Engineer: The target is a transposase IS204/IS1001/IS1096/IS1165 DDE domain-containing protein from Actinomycetes, possibly just one domain of it: MTRPIRLKDADRACLRQIRQRCPELDRTTEYVRAFAVMMTERQGHRLEHWLTTIEGDDLPALRSLTVGMRRDQDAITNGLTLTYSSGAVEGAVTRAKAVKRAMYGRANLDLLRKRILAKT

The starting design is a 70-residue minibinder: DDEDEDEDEDEDLSRAPRRIIAKLYLILARQLEKYARRLARAGDDPDLARAARAFAEIPEDIARDWLARQ

Co-folded model of the target and the binder:
């Protein structure tokens, strides 16, 4: 086989194929995308519908997550809605930091490594 | 003074959504890895299996891509 065109382009095309062939992954990707939009656009009022939709689906890991989210629902809604200020520069920095912390946080990386490697 | 204002207020307000999006990406990564293992075991599409595994290991790029699609 020839070399891949670019890592990001090849991965994006393959992600679309994976979503088409795996409805469970497709639904999960849509739920993740919808939550990210709520973060970016400060639409915390959409959280209840998002939770109800997932609770009506058969995705055990997501349903387990929503149990904990229900207990913290006010804090999550406030964080999705109230942290945006009229200071556009500060808001943009806050959003970038939020994404990096969500992906770079110890729980994110440590849990993934432990599950994949199974070495300890 | 520099410790109590910046850390407490920013982290309290935005910490919960940040933790949730991180957990969502981990769930997605695990599903991608599970699918990649199934493809590899079947042996019918190694390029797709490799791509799925790569997505599971690069969550920062995935998050940035989705934020760009707003």
């Amino acid at each position: 086989m020839t070399r891949p065109i670019r890592l990001k382009d090849a991965d994006r095309a393959c992600l679309r194929q994976i979503r088409q062939r795996c409805p469970e992954l497709d639904r999960t990707t849509e739920y993740v995308r919808a939550f990210a939009v709520m973060m970016t656009e400060r639409q915390g009022h959409r959280l209840e519908h998002w939770l109800t939709t997932i609770e009506g689906d058969d995705l055990p890991a997501l349903r387990s997550l929503t149990v904990g989210m229900r207990r913290d629902q006010d804090a999550i809604t406030n964080g999705l809605t109230l942290t945006y200020s009229s200071g556009a520069v500060e808001g943009a920095v806050t959003r970038a930091k939020a994404v990096k912390r969500a992906m770079y946080g110890r729980a994110n990386l440590d849990l993934l490594r432990k599950r994949i490697l199974a070495k300890t | 003074d520099d410790e109590d204002e910046d850390e407490d207020e920013d982290e309290d307000l935005s910490r919960a959504p940040r933790r949730i999006i991180a957990k969502l990406y981990l769930i997605l990564a695990r599903q991608l890895e599970k699918y990649a293992r199934r493809l590899a075991r079947a042996g019918d599409d190694p390029d797709l299996a490799r791509a799925a595994r790569a997505f599971a290991e690069i969550p920062e790029d995935i998050a940035r891509d989705w934020l760009a699609r707003q």

What does the site look like?

Analyst: It is a largely hydrophobic, helical surface. The binder's first helix lays Pro17, Ile20, Ile21 and Leu24 around the target's Phe35, then runs past the target's Leu65, Thr28 and Leu25. Its second helix meets the target near Cys14 and Ile18. All structures and binding effects here come from computation, not measurement.

Engineer: Rate the first step, Lys23Glu + Leu28Met + Ala68Arg, as positive, negative or null for affinity.

Analyst: Positive, the predictions say, so it becomes the current lead. On the binder's first helix, Glu23 rests against the target's Leu65 as lysine did, while Met28 keeps the target's Thr28 and adds Val32. Binder position 68, on the second helix, makes no lasting contact either way. Flexible methionine may fit this surface better, but the swaps come together and the binder shifts, so none can take the credit.

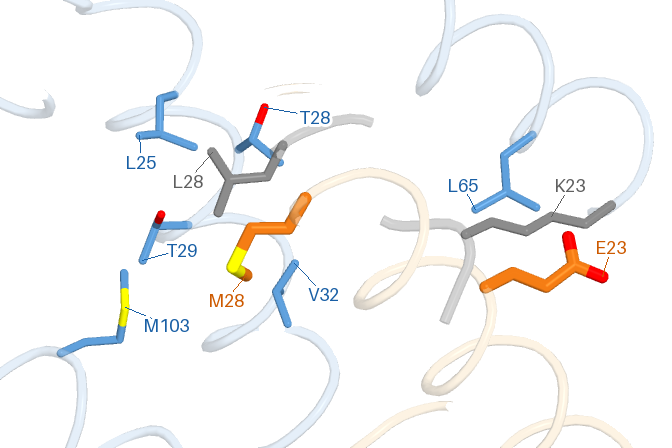
Leu28Met and Lys23Glu near the target's Thr28, Val32 and Leu65, with old side chains gray, new ones orange and target residues blue. Dashes in these pictures mark polar contacts in a single prediction; the text follows the consensus of the predictions, so the two can differ.

Engineer: Would you expect Ile21Val to destabilise the complex?

Analyst: Yes, the modelled complex is less stable, so isoleucine stays. It spans the target's Phe35, Ala36 and Met39. Valine, one carbon smaller, misses Ala36 and probably leaves this hydrophobic patch underfilled.

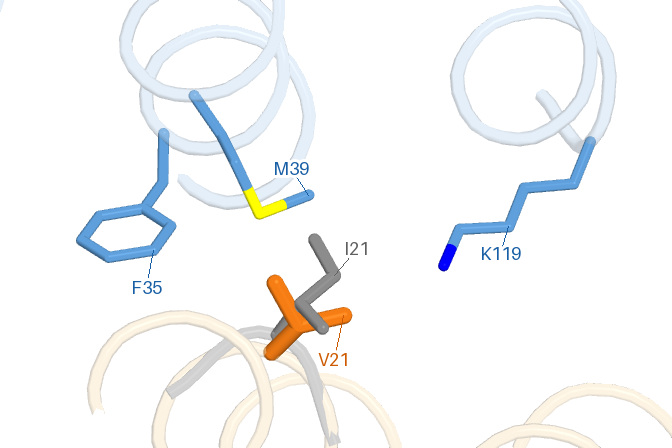
Ile21Val beside the target's Phe35 and Met39, with the old binder overlaid on the new pose.

Engineer: Does Leu13Gln + Leu24Met + Tyr35Phe disrupt association with the target?

Analyst: Yes, predicted association is much weaker, and these first-helix swaps are dropped. Gln13 loses leucine's contact with the target's Leu82. Met24 trades the target's Val32 for Met69, and Phe35 of the binder adds the target's Glu24 and Leu25 to Cys22. The binder also moves, loosening the packing at its Ala16 and Pro17. Lost hydrophobic fit is plausible, but no single swap can be blamed.

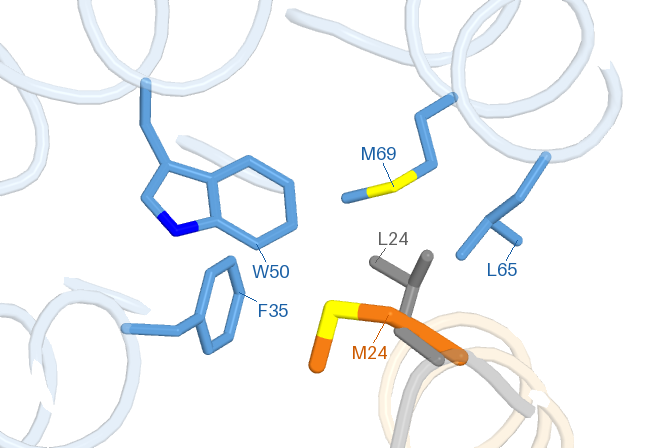
Leu24Met among the target's Phe35, Trp50, Leu65 and Met69, with the old binder overlaid.

Engineer: Frankly, is Ile21Leu bad news for binding?

Analyst: Yes, predicted binding suffers, and the current lead stands. Leucine keeps the target's Met39 but loses Phe35 and Ala36. As the binder shifts, its Arg19 also loses a salt bridge to the target's Asp72. Leucine and isoleucine are the same size, so shape seems to matter here.

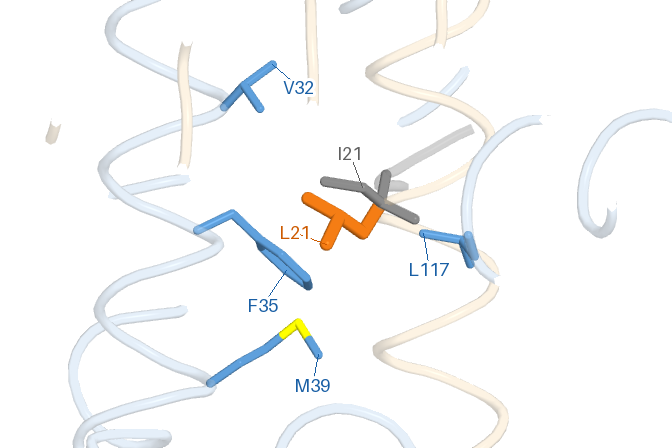
Ile21Leu near the target's Val32, Phe35 and Met39, with the old binder overlaid.

Engineer: Up, down or flat: how does Trp66Val affect binding?

Analyst: About flat in the predictions, so it is not adopted. On the second helix, tryptophan lies against the target's Gly91, Ala92 and Arg95, whereas valine finds no stable partner. Those contacts apparently contribute little.

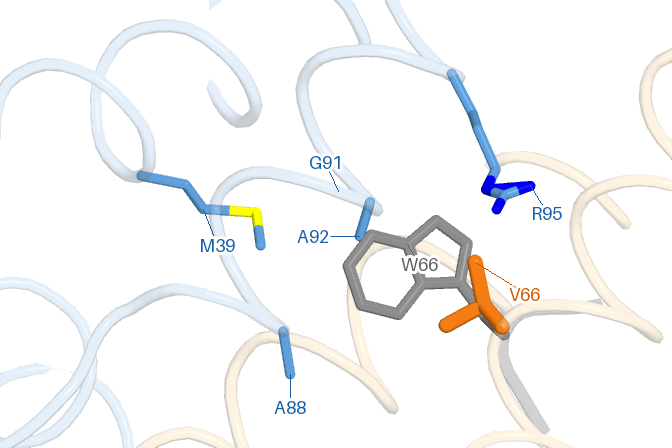
Trp66Val with the target's Gly91, Ala92 and Arg95.

Engineer: If we make Leu13Ile, do we lose affinity?

Analyst: No, predicted affinity is roughly kept, though the current lead stays. Isoleucine preserves the hydrophobic contact with the target's Leu82 and adds Tyr84 in the same loop, with no evident benefit.

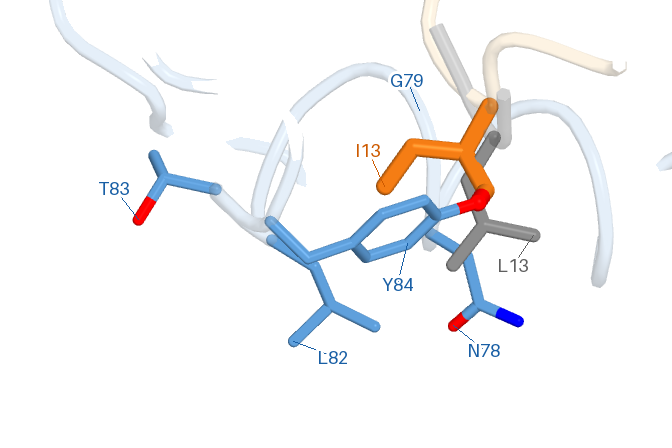
Leu13Ile beside the target's Leu82 and Tyr84.

Engineer: How would you rate Leu13Met: positive, negative or null?

Analyst: Null, by the computation, and leucine stays. Methionine touches the target's Asn78 instead of Leu82, while elsewhere one salt bridge forms and another breaks. This position seems to accept several hydrophobic shapes.

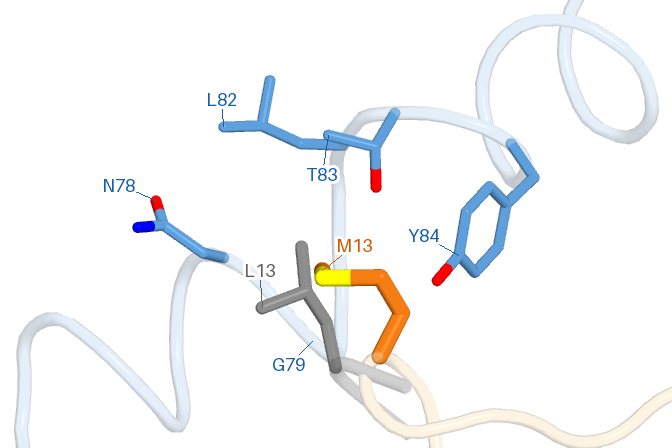
Leu13Met near the target's Asn78 and Leu82, with the old binder overlaid.

Engineer: Would Ile20Met + Ile21Asn + Asp44Thr destabilise the complex?

Analyst: Yes, it is predicted to be far less stable, and the step is discarded. The two isoleucines cover the target's Phe35, Ala36, Met39, Met69 and Ile76, while Asp44, in the binder's loop, has no steady partner. The variant cannot be placed reliably, so its contacts are unknown. Polar asparagine on a hydrophobic patch is a reasonable suspect, but it is not tested alone.

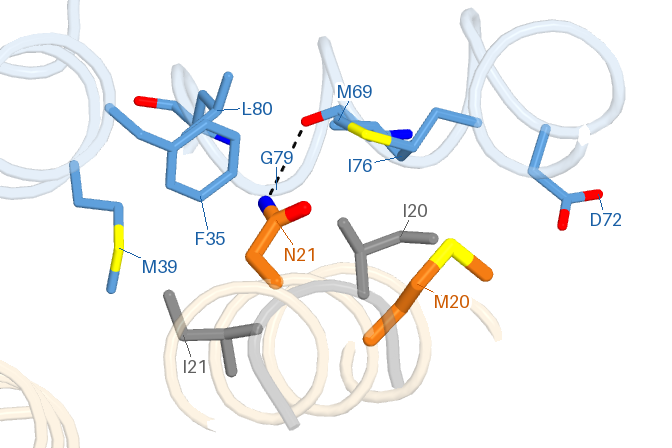
Ile21Asn and Ile20Met with the target's Phe35, Met39, Met69 and Ile76.

Engineer: Does Ser14Arg disrupt association?

Analyst: No, association is predicted to improve, and this becomes the current lead. Early in the first helix, serine touches only the target's Tyr84. Arginine keeps that contact, reaches Leu82 and hydrogen-bonds to the backbone of Thr83. Its long stem and hydrogen-donating tip probably suit this target loop, which offers both nonpolar side chains and available backbone. The binder settles with its Asp10 on the target's Leu82 and its Pro17 on Tyr84.

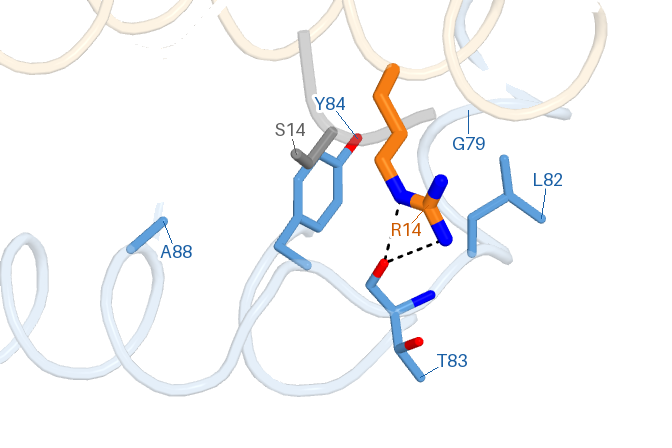
Ser14Arg beside the target's Leu82, Thr83 and Tyr84.

Engineer: Is Leu32Ile bad news for binding?

Analyst: Yes, modelled binding suffers badly, so leucine stays. From the first helix it touches just the target's Leu25. Isoleucine adds Thr28, Thr29 and Val32, but with the binder in a different pose. Branching near the backbone may not fit the original arrangement, though the contacts alone do not explain the loss.

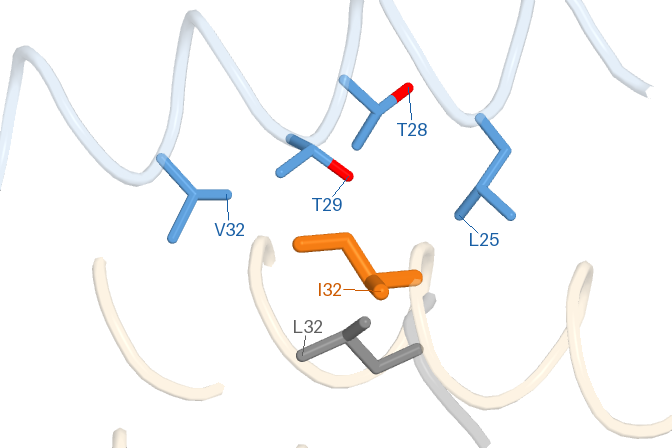
Leu32Ile with the target's Leu25, Thr28, Thr29 and Val32, and the old binder overlaid.

Engineer: Up, down or flat for Arg69Ala?

Analyst: Down, as computed, so arginine is retained. Both side chains touch the target's Ala88 from the end of the second helix. However, the binder shifts, and its Asp10, Leu13 and Arg14 all leave the target's Leu82, so the cost may be indirect.

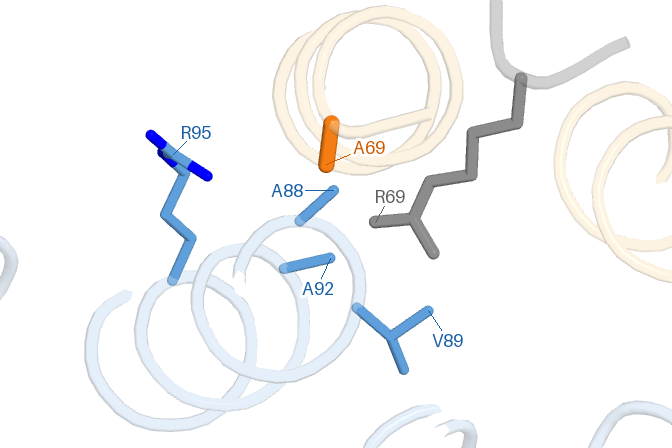
Arg69Ala near the target's Ala88 and Arg95, with the old binder overlaid.

Engineer: Do we lose affinity with Asp10Glu?

Analyst: No, expected affinity is about the same, and the current lead is unchanged. Either acid rests on the target's Leu82 from early in the first helix, so the extra length seems to offer little.

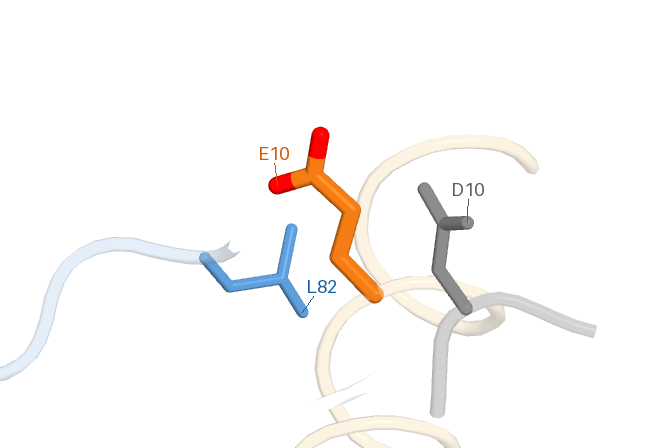
Asp10Glu beside the target's Leu82.

Engineer: Rate Leu24Phe + Ile27Val + Arg69Ile for affinity.

Analyst: Strongly negative in the predictions, so none is kept. Phe24 exchanges the target's Val32 for Met69. The smaller Val27, a helical turn along, holds the target's Leu65 but loses Ala61 and Leu62, and Ile69 lets go of the target's Ala88. The shifted binder also loses packing on the target's Leu82. Any of these could contribute.

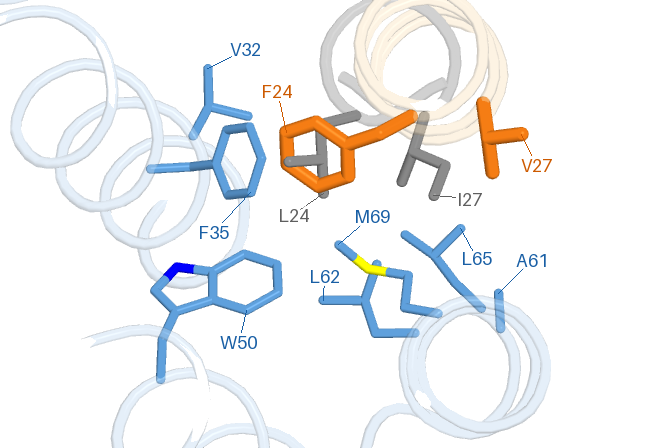
Leu24Phe and Ile27Val among the target's Val32, Phe35, Trp50, Leu62 and Leu65.

Engineer: Would you expect Ile21Ala to destabilise the complex?

Analyst: Yes, a large loss of stability is predicted, and isoleucine stays. Alanine only grazes the target's Phe35 and Met39 and misses Ala36, and the binder slips off the target's Leu82. As with valine, the side chain appears too short for the patch.

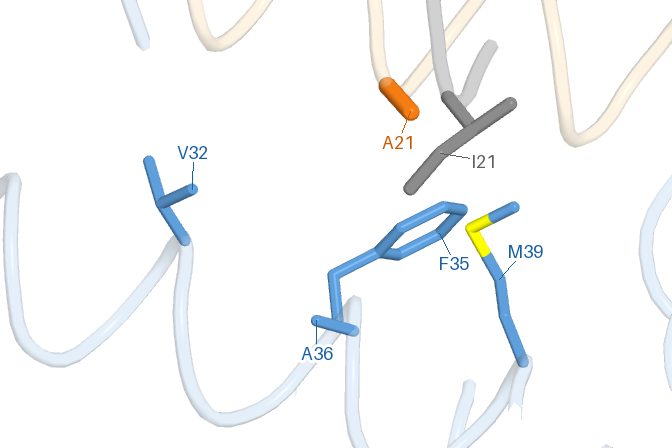
Ile21Ala with the target's Phe35, Ala36 and Met39.

Engineer: Does Arg18Phe disrupt association?

Analyst: Yes, modelled association is severely disrupted, so the swap is dropped. On the first helix, arginine lies against the target's Tyr84. Phenylalanine goes to the target's Met39 and Arg95 instead, and contacts with Leu82 disappear. The ring may favor a placement that draws the helix away from the target's loop.

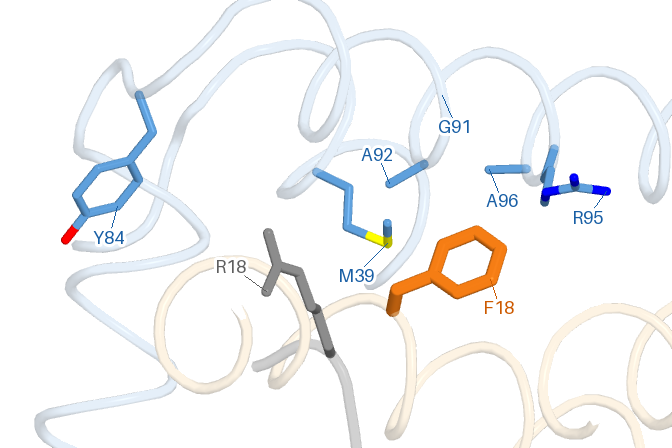
Arg18Phe near the target's Met39, Tyr84 and Arg95.

Engineer: Plainly, is Pro17Val + Ile21Met + Tyr35Phe bad news?

Analyst: No, it is neutral news for predicted binding, and the current lead stands. Val17 keeps proline's partners and adds the target's Phe35. Met21 spans the target's Phe35, Ala36 and Met39, just as isoleucine does. The binder's Phe35 holds the target's Ile18 and Arg21 and adds Cys22. Preserved hydrophobic coverage probably explains the tolerance, although the swaps could offset one another.

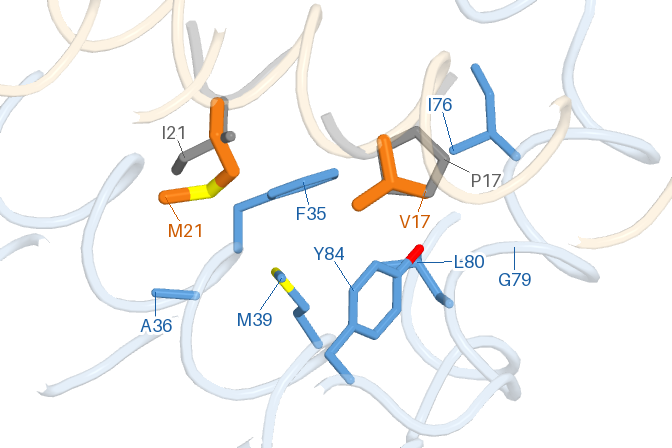
Pro17Val and Ile21Met among the target's Phe35, Ala36, Met39, Leu80 and Tyr84.

Engineer: Does Arg14Glu send binding up, down or leave it flat?

Analyst: Sharply down, by prediction, so arginine stays. Glutamate merely brushes the target's Val89, giving up the packing on Leu82 and Tyr84 and the bond to Thr83. It is shorter and cannot donate a hydrogen bond to a backbone carbonyl. Serine also lacks that bond, so the negative charge may carry an additional cost.

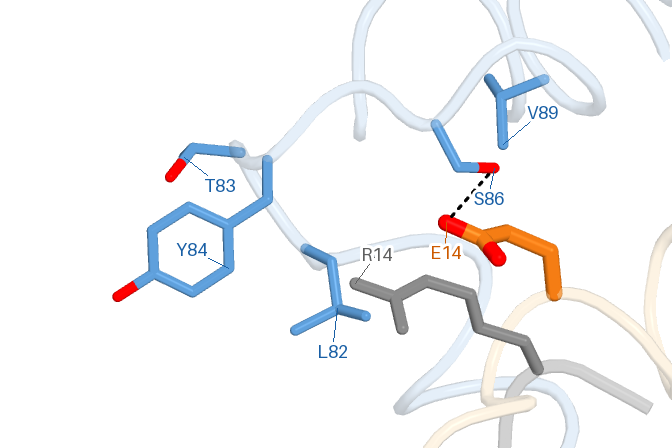
Arg14Glu with the target's Leu82, Thr83, Tyr84 and Val89.

Engineer: If we make Leu24Tyr, do we lose affinity?

Analyst: Yes, computed affinity falls steeply, and leucine is retained. It nests among the target's Val32, Phe35, Trp50 and Leu65. Tyrosine keeps only Leu65 of these and, in a different pose, finds other partners, hydrogen-bonding to the target's Asp72 and the backbone of Gly68. The pocket probably cannot take a large ring with a polar tip, and the new bonds do not appear to compensate.

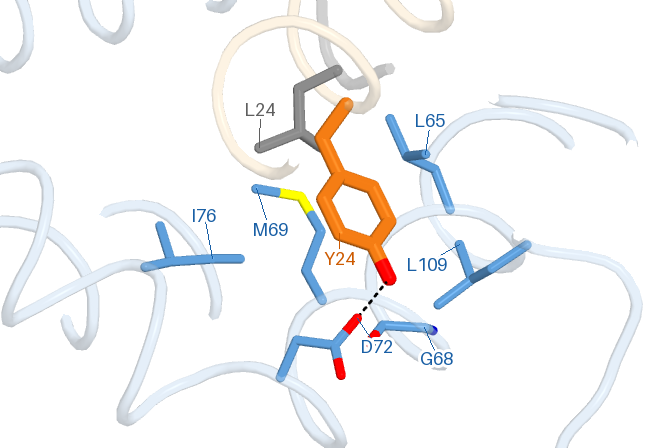
Leu24Tyr near the target's Leu65, Gly68, Met69 and Asp72, with the old binder overlaid.

Engineer: Is Tyr25Glu + Gln31Glu + Ala52Gln positive, negative or null for affinity?

Analyst: Very negative, the predictions say, and the step is discarded. In the current lead, Tyr25 covers the target's Val32, Gln31 hydrogen-bonds to the target's Thr28 beside Glu24, and Ala52, on the second helix, skims the target's Ile18. The variant has no dependable pose to compare. New negative charges next to a hydrophobic residue and an acid could be costly, but the swaps cannot be separated.

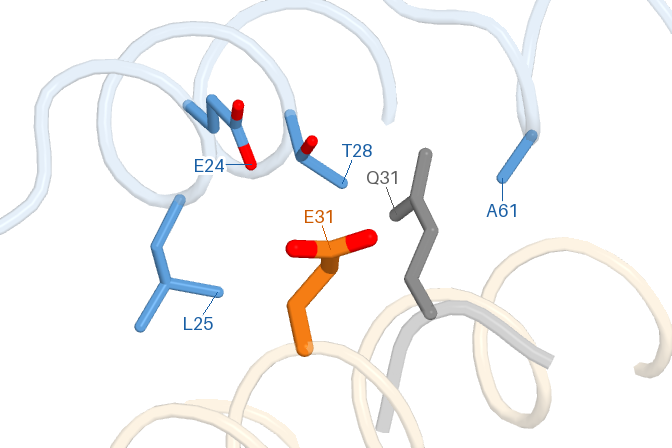
Gln31Glu with the target's Glu24, Leu25 and Thr28.

Engineer: Which design comes out best overall?

Analyst: The one carrying Ser14Arg + Lys23Glu + Leu28Met + Ala68Arg. It is predicted to bind far better than the start, with a confidently modelled interface: DDEDEDEDEDEDLRRAPRRIIAELYLIMARQLEKYARRLARAGDDPDLARAARAFAEIPEDIARDWLRRQ

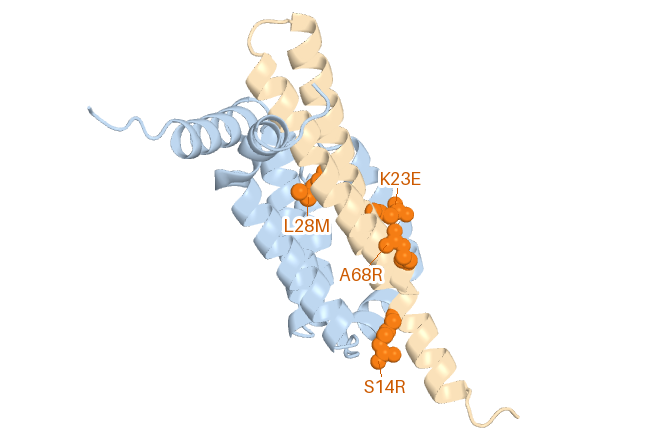
The whole final complex, with the target pale blue, the binder pale orange and side chains that differ from the start as orange spheres.

Engineer: So what does this target want from a binder?

Analyst: The predictions favor a helix with closely fitted hydrophobic side chains around the target's Phe35 and Leu65, supplied by binder positions 17, 20, 21, 24 and 27. Position 21 does best when it spans the target's Phe35, Ala36 and Met39, as isoleucine does. Methionine manages that in a combined step, while valine, leucine and alanine fall short. Position 24 favors leucine. Every replacement tried loses the target's Val32, though only tyrosine is tested alone.

They also favor a hold on the target's loop from Leu82 to Tyr84. Arginine at binder position 14 is the clearest single gain, and Arg18 and Arg69 seem to help maintain that placement. Farther along the first helix, Leu32 is preferred over isoleucine, and Tyr25 and Gln31 are worth keeping on less direct evidence. Binder positions 10 and 13 tolerate similar side chains, and 66 can lose its ring.

The changes to avoid, by these predictions, are shrinking the hydrophobic core, putting polar groups into it, placing an acid at binder position 14, and gaining contacts at the price of pulling the helix off the target's pocket or loop.